# Mutating an antibody Fv against a DUF3572 domain-containing protein

The starting design was an antibody Fv modelled against a largely helical target, a DUF3572 domain-containing protein from Hyphomicrobiales. None of these binders was made or assayed, so all structures and binding effects are computational predictions.

Target sequence: MRGKTTVLTVEGAEKIAISALIYVAGDDELCQRFLSLTGMTPQTLRTAAADPGFLSAVLDFVAAHEPTLTAFASHAGIQPGEVDSARHTLGGGNWERETA

Starting design: VH: DVQLQESGPSLVKPSQTLSLTCSVTGDSNFMSFWSWIRKFPGNRLEYMGYVLFTGITYYNPSLKSRISITRDTSKNQYYLDLNSVTTEDTATYYCANPGRGYWGQGTLVTVSA VL: DIVLTQSPATLSVTPGNSVSLSCRASQSVGRSLHWYQQKSHESPRLLIKYASTRLSGIPSRFRGRGRGTRFRLSINSVETEDFGMYFCQQIHLGRLTFGGGTKLEIK

Predicted structure:
């Protein structure tokens, strides 16, 4: 479907990412899994949280596990593809492998 | 054991700034965020806002010009400032993480001349 | 802003009977809708998160359902400890609001 893509504004993408952060932070098991997979400690989390890419990293975590992605999208009332669009918008473009 | 305790004045004069502190102990979730919520006489609840550990804030639009929520992560303390109060701001103020089911006991603040 | 309308405002019930409380959102919130109980002189207590998930320690007589704009909280066989205020609260896309509440009182 050329000419119409699911491209979110930065503000819209940030809202989805903040919702994902609230979802993860509100569940002790998800939070522990996020920290374990990223290897973050309290000290590194504070530094990472100041990074513009942090919200995209939260979306990466949610999207990397299909049951988590499906549950989050259902809770948020959005499609799983909108999570991917938000990741793309916050990650600064096409981060996936190029086919060029 | 996560425990939250609100502290601050119980009486504030109109036009002054209401300042409250939430002290959080026993939480091992480094990504926790804390909200301010108030209950008016007549049992209506209002979500005032939150601050994430990242520093991202949300403020209820009805309060946006008057509210500031800040944090000191080294003390695990979270602060509410509400400017230019009127008697309509008389309420019980709670700090909470509602989605995790944690609430302080609440502190009644009366705004009166 | 998303407005949550709760009905009825007051619900009188005899202990042992069942009730259903309504919450309607002005626009879809998906399943990002929580239910709270608040008894006199107590802090609010989260009962149900994300429309239907009971928190640990919440009796099974409390059940939530719904999605989009229409949500209900059911209480089967109401006990005397259940009387108080019930609030719905949405957290759609990082924005949080409460409904006006339903008072559950003894008939």
């Amino acid at each position: 479907m050329r000419g119409k893509t699911t491209v979110l504004t930065v503000e819209g993408a940030e809202k989805i990412a903040i919702s994902a952060l609230i979802y993860v932070a509100g569940d002790d098991e998800l939070c522990q899994r996020f920290l374990s997979l990223t290897g973050m400690t309290p000290q590194t989390l504070r530094t990472a949280a100041a990074d513009p890419g942090f919200l995209s990293a939260v979306l990466d975590f949610v999207a990397a596990h299909e049951p988590t992605l499906t549950a989050f999208a259902s809770h948020a009332g959005i499609q799983p593809g909108e999570v991917d669009s938000a990741r793309h918008t916050l990650g600064g473009g096409n981060w996936e492998r190029e086919t060029a | 054991d996560v425990q939250l305790q609100e502290s601050g004045p119980s009486l504030v004069k109109p036009s002054q700034t209401l300042s409250l502190t939430c002290s959080v102990t026993g939480d091992s979730n480094f990504m926790s965020f804390w909200s301010w919520i108030r209950k008016f006489p007549g049992n209506r609840l209002e979500y005032m806002g939150y601050v994430l550990f990242t520093g991202i804030t949300y403020y209820n639009p009805s309060l946006k010009s008057r509210i500031s929520i800040t944090r000191d992560t080294s003390k695990n303390q979270y602060y509410l400032d509400l400017n230019s109060v009127t008697t309509e701001d008389t309420a019980t103020y709670y700090c909470a993480n509602p989605g995790r089911g944690y609430w302080g006991q609440g502190t009644l603040v009366t705004v009166s001349a | 802003d998303i407005v949550l309308t709760q009905s009825p405002a007051t619900l009188s019930v005899t202990p042992g009977n069942s009730v259903s409380l309504s919450c309607r959102a002005s626009q879809s919130v998906g399943r990002s809708l929580h239910w709270y109980q608040q008894k006199s002189h107590e802090s609010p207590r989260l009962l149900i998160k994300y429309a239907s998930t009971r928190l640990s320690g919440i009796p099974s007589r409390f059940r939530g359902r719904g999605r989009g704009t229409r949500f209900r909280l059911s209480i089967n066989s109401v006990e005397t400890e259940d009387f108080g205020m019930y609030f719905c609260q949405q957290i759609h896309l990082g924005r949080l609001t409460f409904g006006g509440g339903t008072k559950l009182e003894i008939k």

HC and LC denote the heavy and light chains, and unprefixed residues belong to the target. Numbering is sequential along each chain rather than following an antibody scheme.

The HC made mostly hydrophobic contacts. In CDR-H1, HC Phe30 lay on Pro42, HC Met31 on Cys31, Phe34 and Leu35, and HC Phe33 on Ile22. In CDR-H2, HC Phe53 met Leu21, Leu45, Ala49 and Phe54, while HC Arg100 in CDR-H3 formed a salt bridge with Asp28.

The LC side was more polar. LC Arg31 and LC Ser32 hydrogen-bonded to the His75 backbone, and LC His92 to that of Ala76. LC Tyr50 rested against Tyr23 and His75, LC Leu93 touched Ile16, and LC Arg95 sat near the similarly charged Lys15.

Each candidate was built on and compared with the reference, meaning the best design up to that point.

## HC L52A

HC L52A was predicted to impair binding severely. HC Leu52, in CDR-H2, had only grazed Ile18 and Leu21, yet with alanine the complex could not be modelled reliably. The leucine may have filled space beside these nonpolar residues or supported its own loop, neither of which a methyl group would do well.

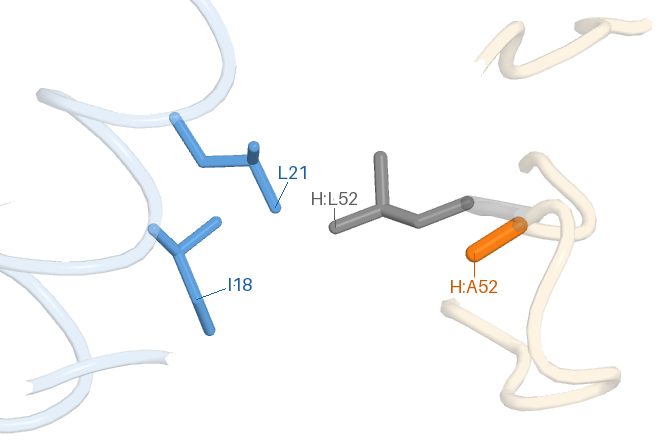
HC L52A overlaid on the reference pose near target Ile18 and Leu21, with the old side chain gray, the new one orange and target residues blue. The close-ups each come from a single predicted structure, whose polar contacts are dashed; the text follows the consensus of the predictions, so the two can differ.

## HC F30Y/F33V

Computed binding went down sharply with HC F30Y/F33V. The two CDR-H1 phenylalanines had covered Pro42 and Ile22, respectively, and the candidate had no dependable binding mode. Tyrosine adds a hydroxyl that is costly to bury, while valine has much less reach than a ring. Either mutation could have been responsible.

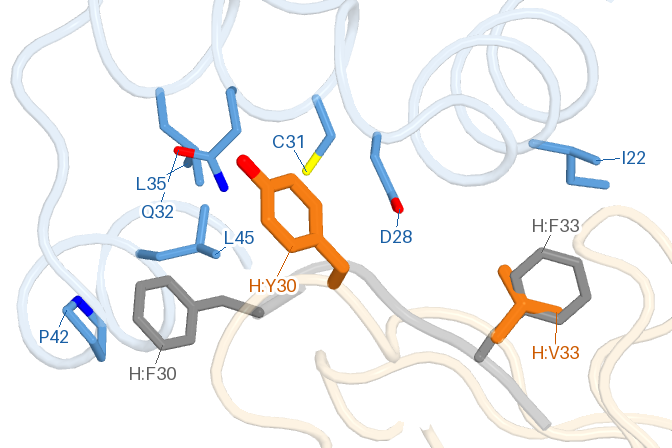
HC F30Y/F33V superimposed on the reference pose, with target residues including Ile22, Leu35 and Pro42.

## LC L93G/G94P

The CDR-L3 pair LC L93G/G94P was computed to be unfavorable. Glycine at LC 93 gave up the leucine's contact with Ile16. LC Gly94 had skimmed Ser19 and Ile22, and proline instead brushed Lys15 and Ile18. A new contact between HC Met31 and Val24 did not compensate. Lost packing and altered loop flexibility were both plausible causes.

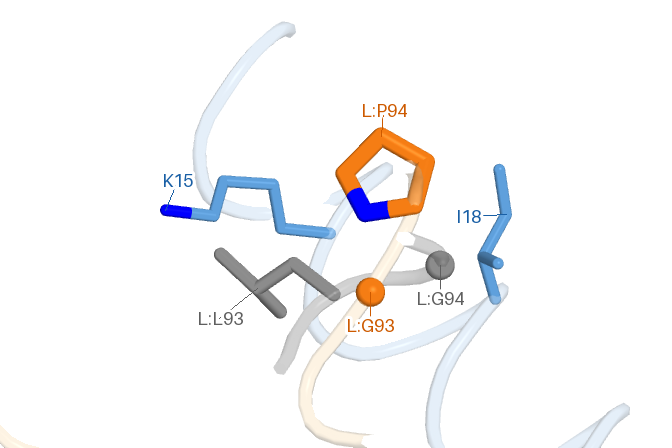
LC L93G/G94P near target Lys15 and Ile18, with the old binder overlaid on the new pose.

## HC M31F/LC L93M

Predicted affinity increased with HC M31F/LC L93M, and this candidate became the reference. Compared with methionine, HC Phe31 kept Cys31 and Phe34, gave up Leu35, and reached Leu21, Ala25 and Leu45. HC Phe30 picked up Leu35, and HC Arg100 gained a hydrogen bond to the Ala25 backbone. In CDR-L3, LC Met93 retained Ile16 and added Lys15.

A broad, rigid ring seemed well suited to the hydrophobic patch around HC 31, although this candidate alone could not apportion the gain between the mutations.

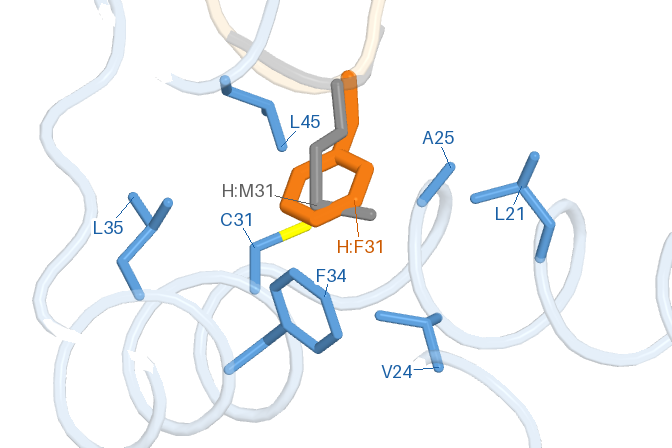
HC M31F among target residues including Leu21, Ala25, Cys31, Phe34 and Leu45.

## LC R31Y

LC R31Y was predicted to be deleterious. In this CDR-L1 position, both arginine and tyrosine lay against Ser74 and His75 and made the same backbone hydrogen bond to His75. The local contacts therefore did not explain the result, though across the interface HC Phe30 lost Leu35.

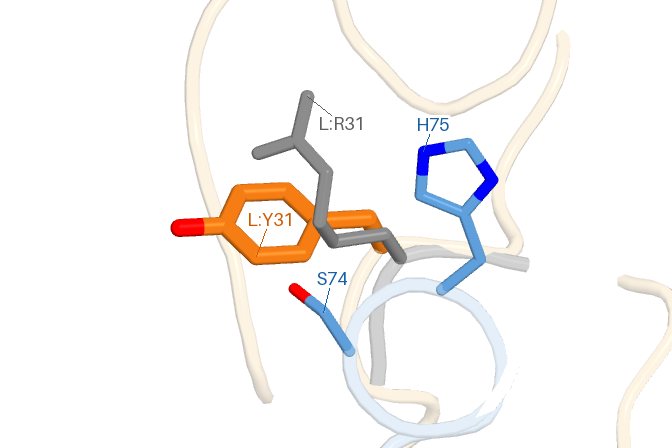
LC R31Y beside target Ser74 and His75.

## HC Y50F/LC H92F

With HC Y50F/LC H92F, predicted affinity decreased. HC Tyr50, in CDR-H2, had lightly touched Ile18 and Ile22, and phenylalanine settled more firmly on Ile22. In CDR-L3, LC Phe92 merely brushed Ala76, having lost the histidine's hydrogen bond to that backbone. A phenyl ring cannot replace such a bond, which may have outweighed the extra packing, but neither mutation was tried alone.

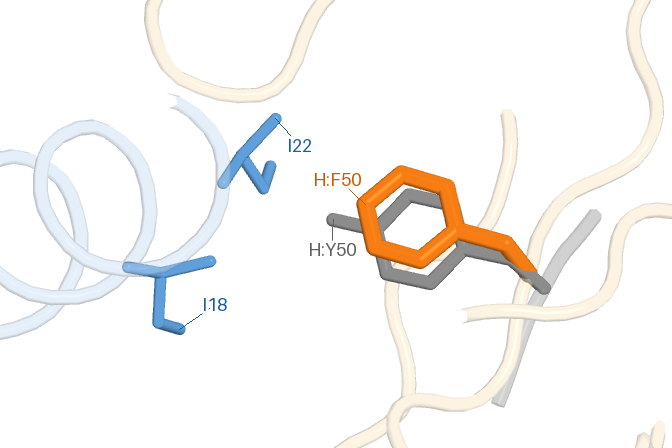
HC Y50F next to target Ile18 and Ile22.

## HC F31T

HC F31T was computed to be strongly unfavorable. The phenylalanine had spanned Leu21, Ala25, Cys31, Phe34 and Leu45, whereas threonine left the binder's placement uncertain. A short, partly polar side chain probably could not fill a site that had accommodated methionine and phenylalanine.

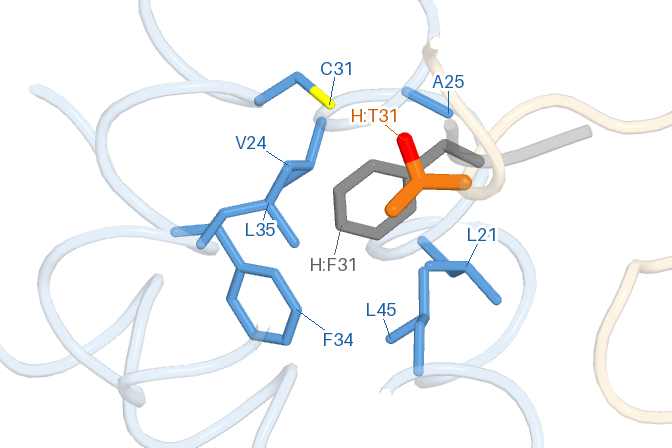
HC F31T with target residues including Leu21, Ala25, Cys31, Phe34 and Leu45.

## LC Y50R

Computed binding went down for LC Y50R in CDR-L2. Arginine kept the tyrosine's contacts with Tyr23 and His75 and added a hydrogen bond to the Tyr23 backbone. LC Met93 also reached Ile78, while LC Ser32 traded its backbone-to-backbone bond with His75 for a different hydrogen bond to that residue. The new interactions were not enough, perhaps because a flexible, charged side chain suited the two target rings less well than tyrosine did.

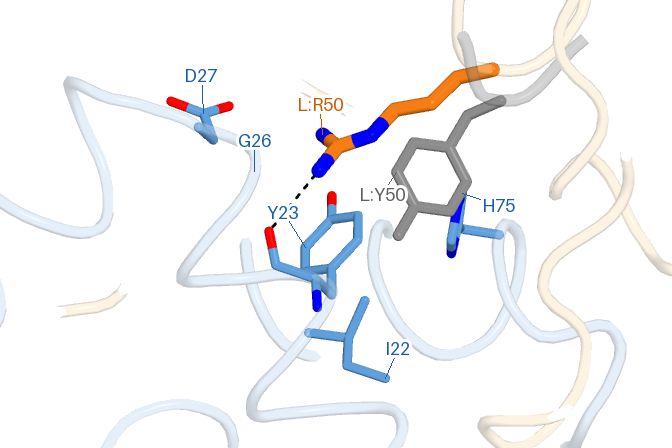
LC Y50R with target residues including Tyr23, Gly26 and His75.

## HC F31H

HC F31H was predicted to be highly deleterious. No reliable pose emerged to replace the phenylalanine's fit among Leu21, Ala25, Cys31, Phe34 and Leu45. Histidine is aromatic too, but its nitrogens need polar partners. Taken with the threonine result, this suggested that the site needed hydrophobic bulk and that a ring alone was insufficient.

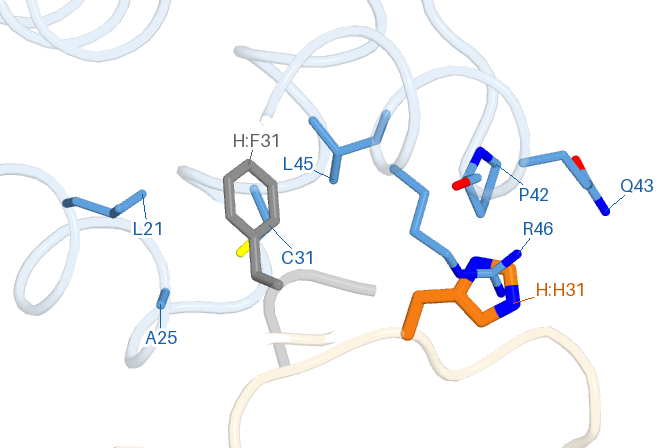
HC F31H laid over the reference pose, with target residues including Leu21, Ala25, Cys31 and Leu45.

## HC F30T

Predicted affinity decreased steeply with HC F30T. Threonine still touched Pro42 but lost the phenylalanine's contact with Leu35. The ring probably served to bridge these two nonpolar residues, and it may also have helped shape CDR-H1.

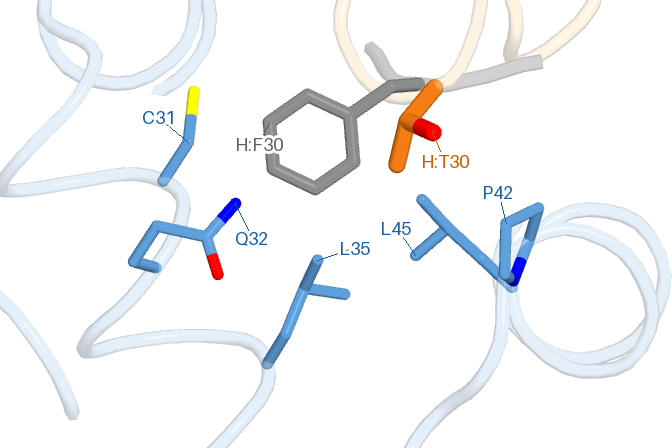
HC F30T near target residues including Leu35, Pro42 and Leu45.

## LC V29N

LC V29N was predicted to impair binding. Valine had only skirted His75, and asparagine made similarly faint contacts with His75, Ala76 and Gly77. These offered little explanation. This position often anchors CDR-L1 in the antibody core, so a polar replacement may have unsettled the loop.

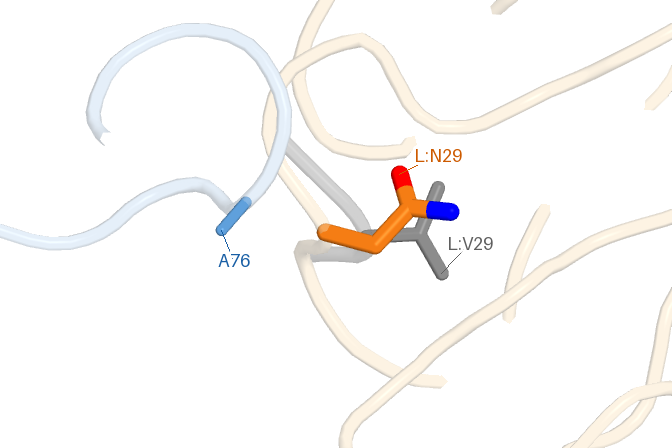
LC V29N near target Ala76.

## LC L96F

LC L96F was predicted to be beneficial and was carried forward in the new reference. Leucine at this CDR-L3 position had made no consistent contact with the target, but phenylalanine reached Ile22. The larger side chain likely filled spare room against a hydrophobic helix face.

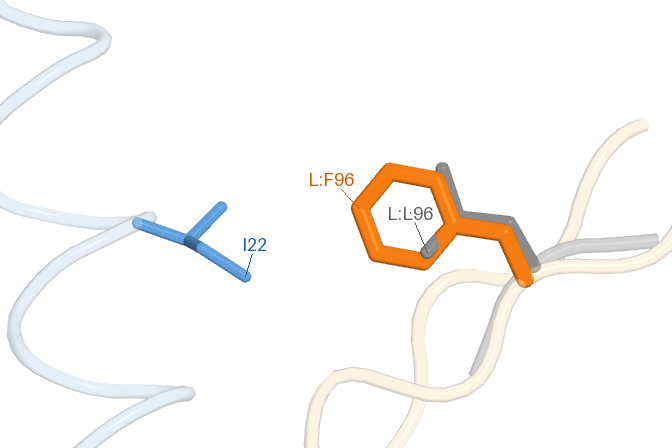
LC L96F beside target Ile22.

## HC L52F

Computed binding went up with HC L52F, which was kept in the reference. Where leucine had only grazed Ile18 and Leu21, phenylalanine sat firmly against Leu21 and Phe54. Its neighbors rearranged: HC Phe31 gained Phe54, and HC Phe33 gained Leu21 and Ala25, while HC Phe53 lost Leu21, Ala49 and Phe54.

The progression from alanine through leucine to phenylalanine suggested that this position rewarded nonpolar volume, even at the expense of a neighbor's contacts.

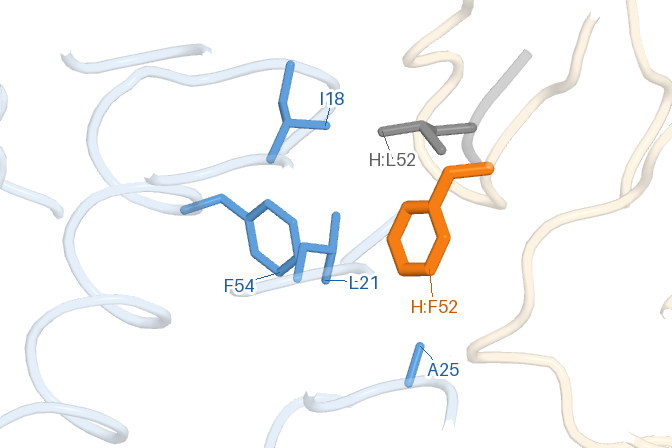
HC L52F with target Ile18, Leu21, Ala25 and Phe54.

## HC T54I

HC T54I was predicted to be neutral, so the reference stood. In CDR-H2, threonine had contacted Leu45, Ala49 and Phe54, and isoleucine kept only Ala49. Elsewhere, the backbone of LC Met93 gained a hydrogen bond to Ser19. These changes may have offset each other, and extra hydrophobicity brought no evident benefit.

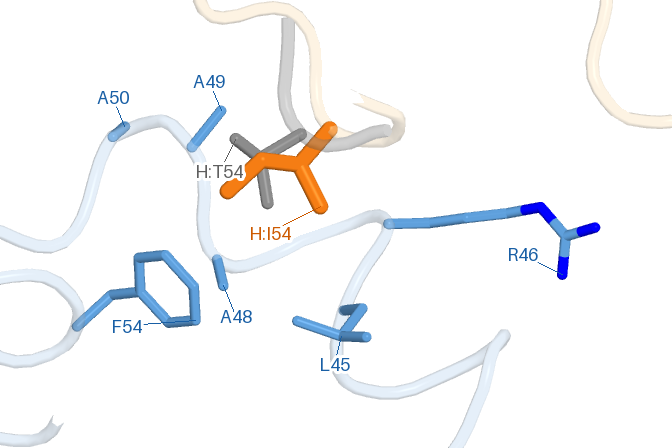
HC T54I near target residues including Leu45, Ala49 and Phe54.

## LC M93L

LC M93L left predicted affinity essentially unchanged and was not adopted. Leucine lay against Lys15 and Ile16 just as methionine had. Because this reversed half of HC M31F/LC L93M, it pointed to HC M31F as the likely source of that gain, although the background had since changed.

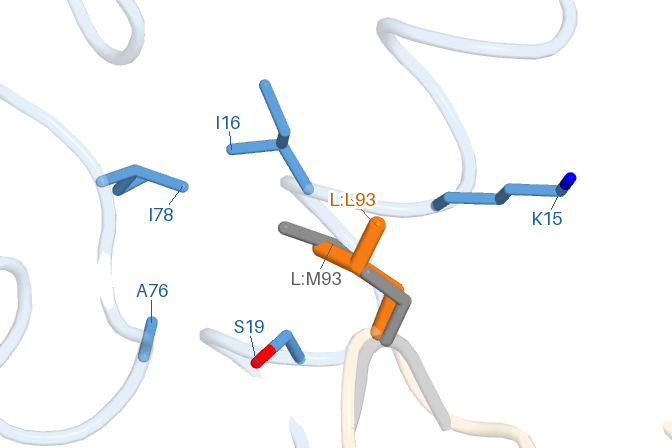
LC M93L with target residues including Lys15 and Ile16.

## The final design

The best design overall carried HC M31F/L52F and LC L93M/L96F. Its predicted binding was far better than that of the starting design, and its interface was modelled with confidence.

Final design: VH: DVQLQESGPSLVKPSQTLSLTCSVTGDSNFFSFWSWIRKFPGNRLEYMGYVFFTGITYYNPSLKSRISITRDTSKNQYYLDLNSVTTEDTATYYCANPGRGYWGQGTLVTVSA VL: DIVLTQSPATLSVTPGNSVSLSCRASQSVGRSLHWYQQKSHESPRLLIKYASTRLSGIPSRFRGRGRGTRFRLSINSVETEDFGMYFCQQIHMGRFTFGGGTKLEIK

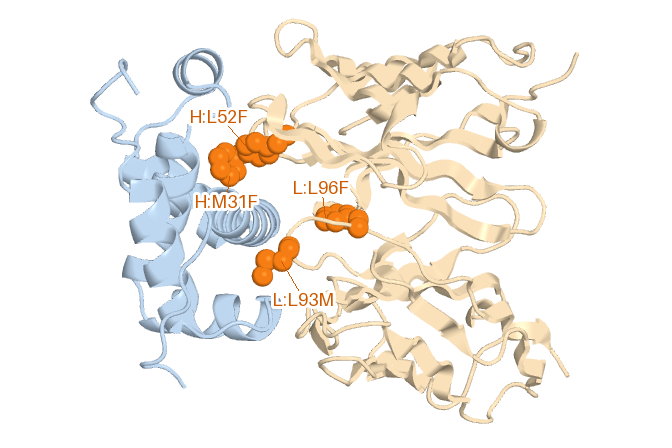
The whole final complex, with the target pale blue, the binder pale orange and side chains that differ from the start as orange spheres.

## What this target wants from a binder

The predictions favored large nonpolar side chains against the surface formed by Leu21, Ile22, Ala25, Cys31, Phe34, Leu35, Pro42, Leu45 and Phe54. Phenylalanine was the best residue tried at HC 30, HC 31, HC 52 and LC 96, with HC Phe33 and HC Phe53 completing the cluster. There was more latitude at LC 93, where leucine or methionine served, and at HC 54, where threonine or isoleucine did.

Around that core, the favored design kept HC Arg100 paired with Asp28 and LC Tyr50 against Tyr23 and His75. It also kept hydrogen bonds from LC Arg31, LC Ser32 and LC His92 to the backbone of His75 and Ala76, although their individual worth was not isolated.

Above all, the predictions argued against shrinking HC 30, HC 31 or HC 52, or putting a polar ring at HC 31. They also disfavored asparagine at LC 29, tyrosine at LC 31 and arginine at LC 50, even though those replacements preserved or added local contacts.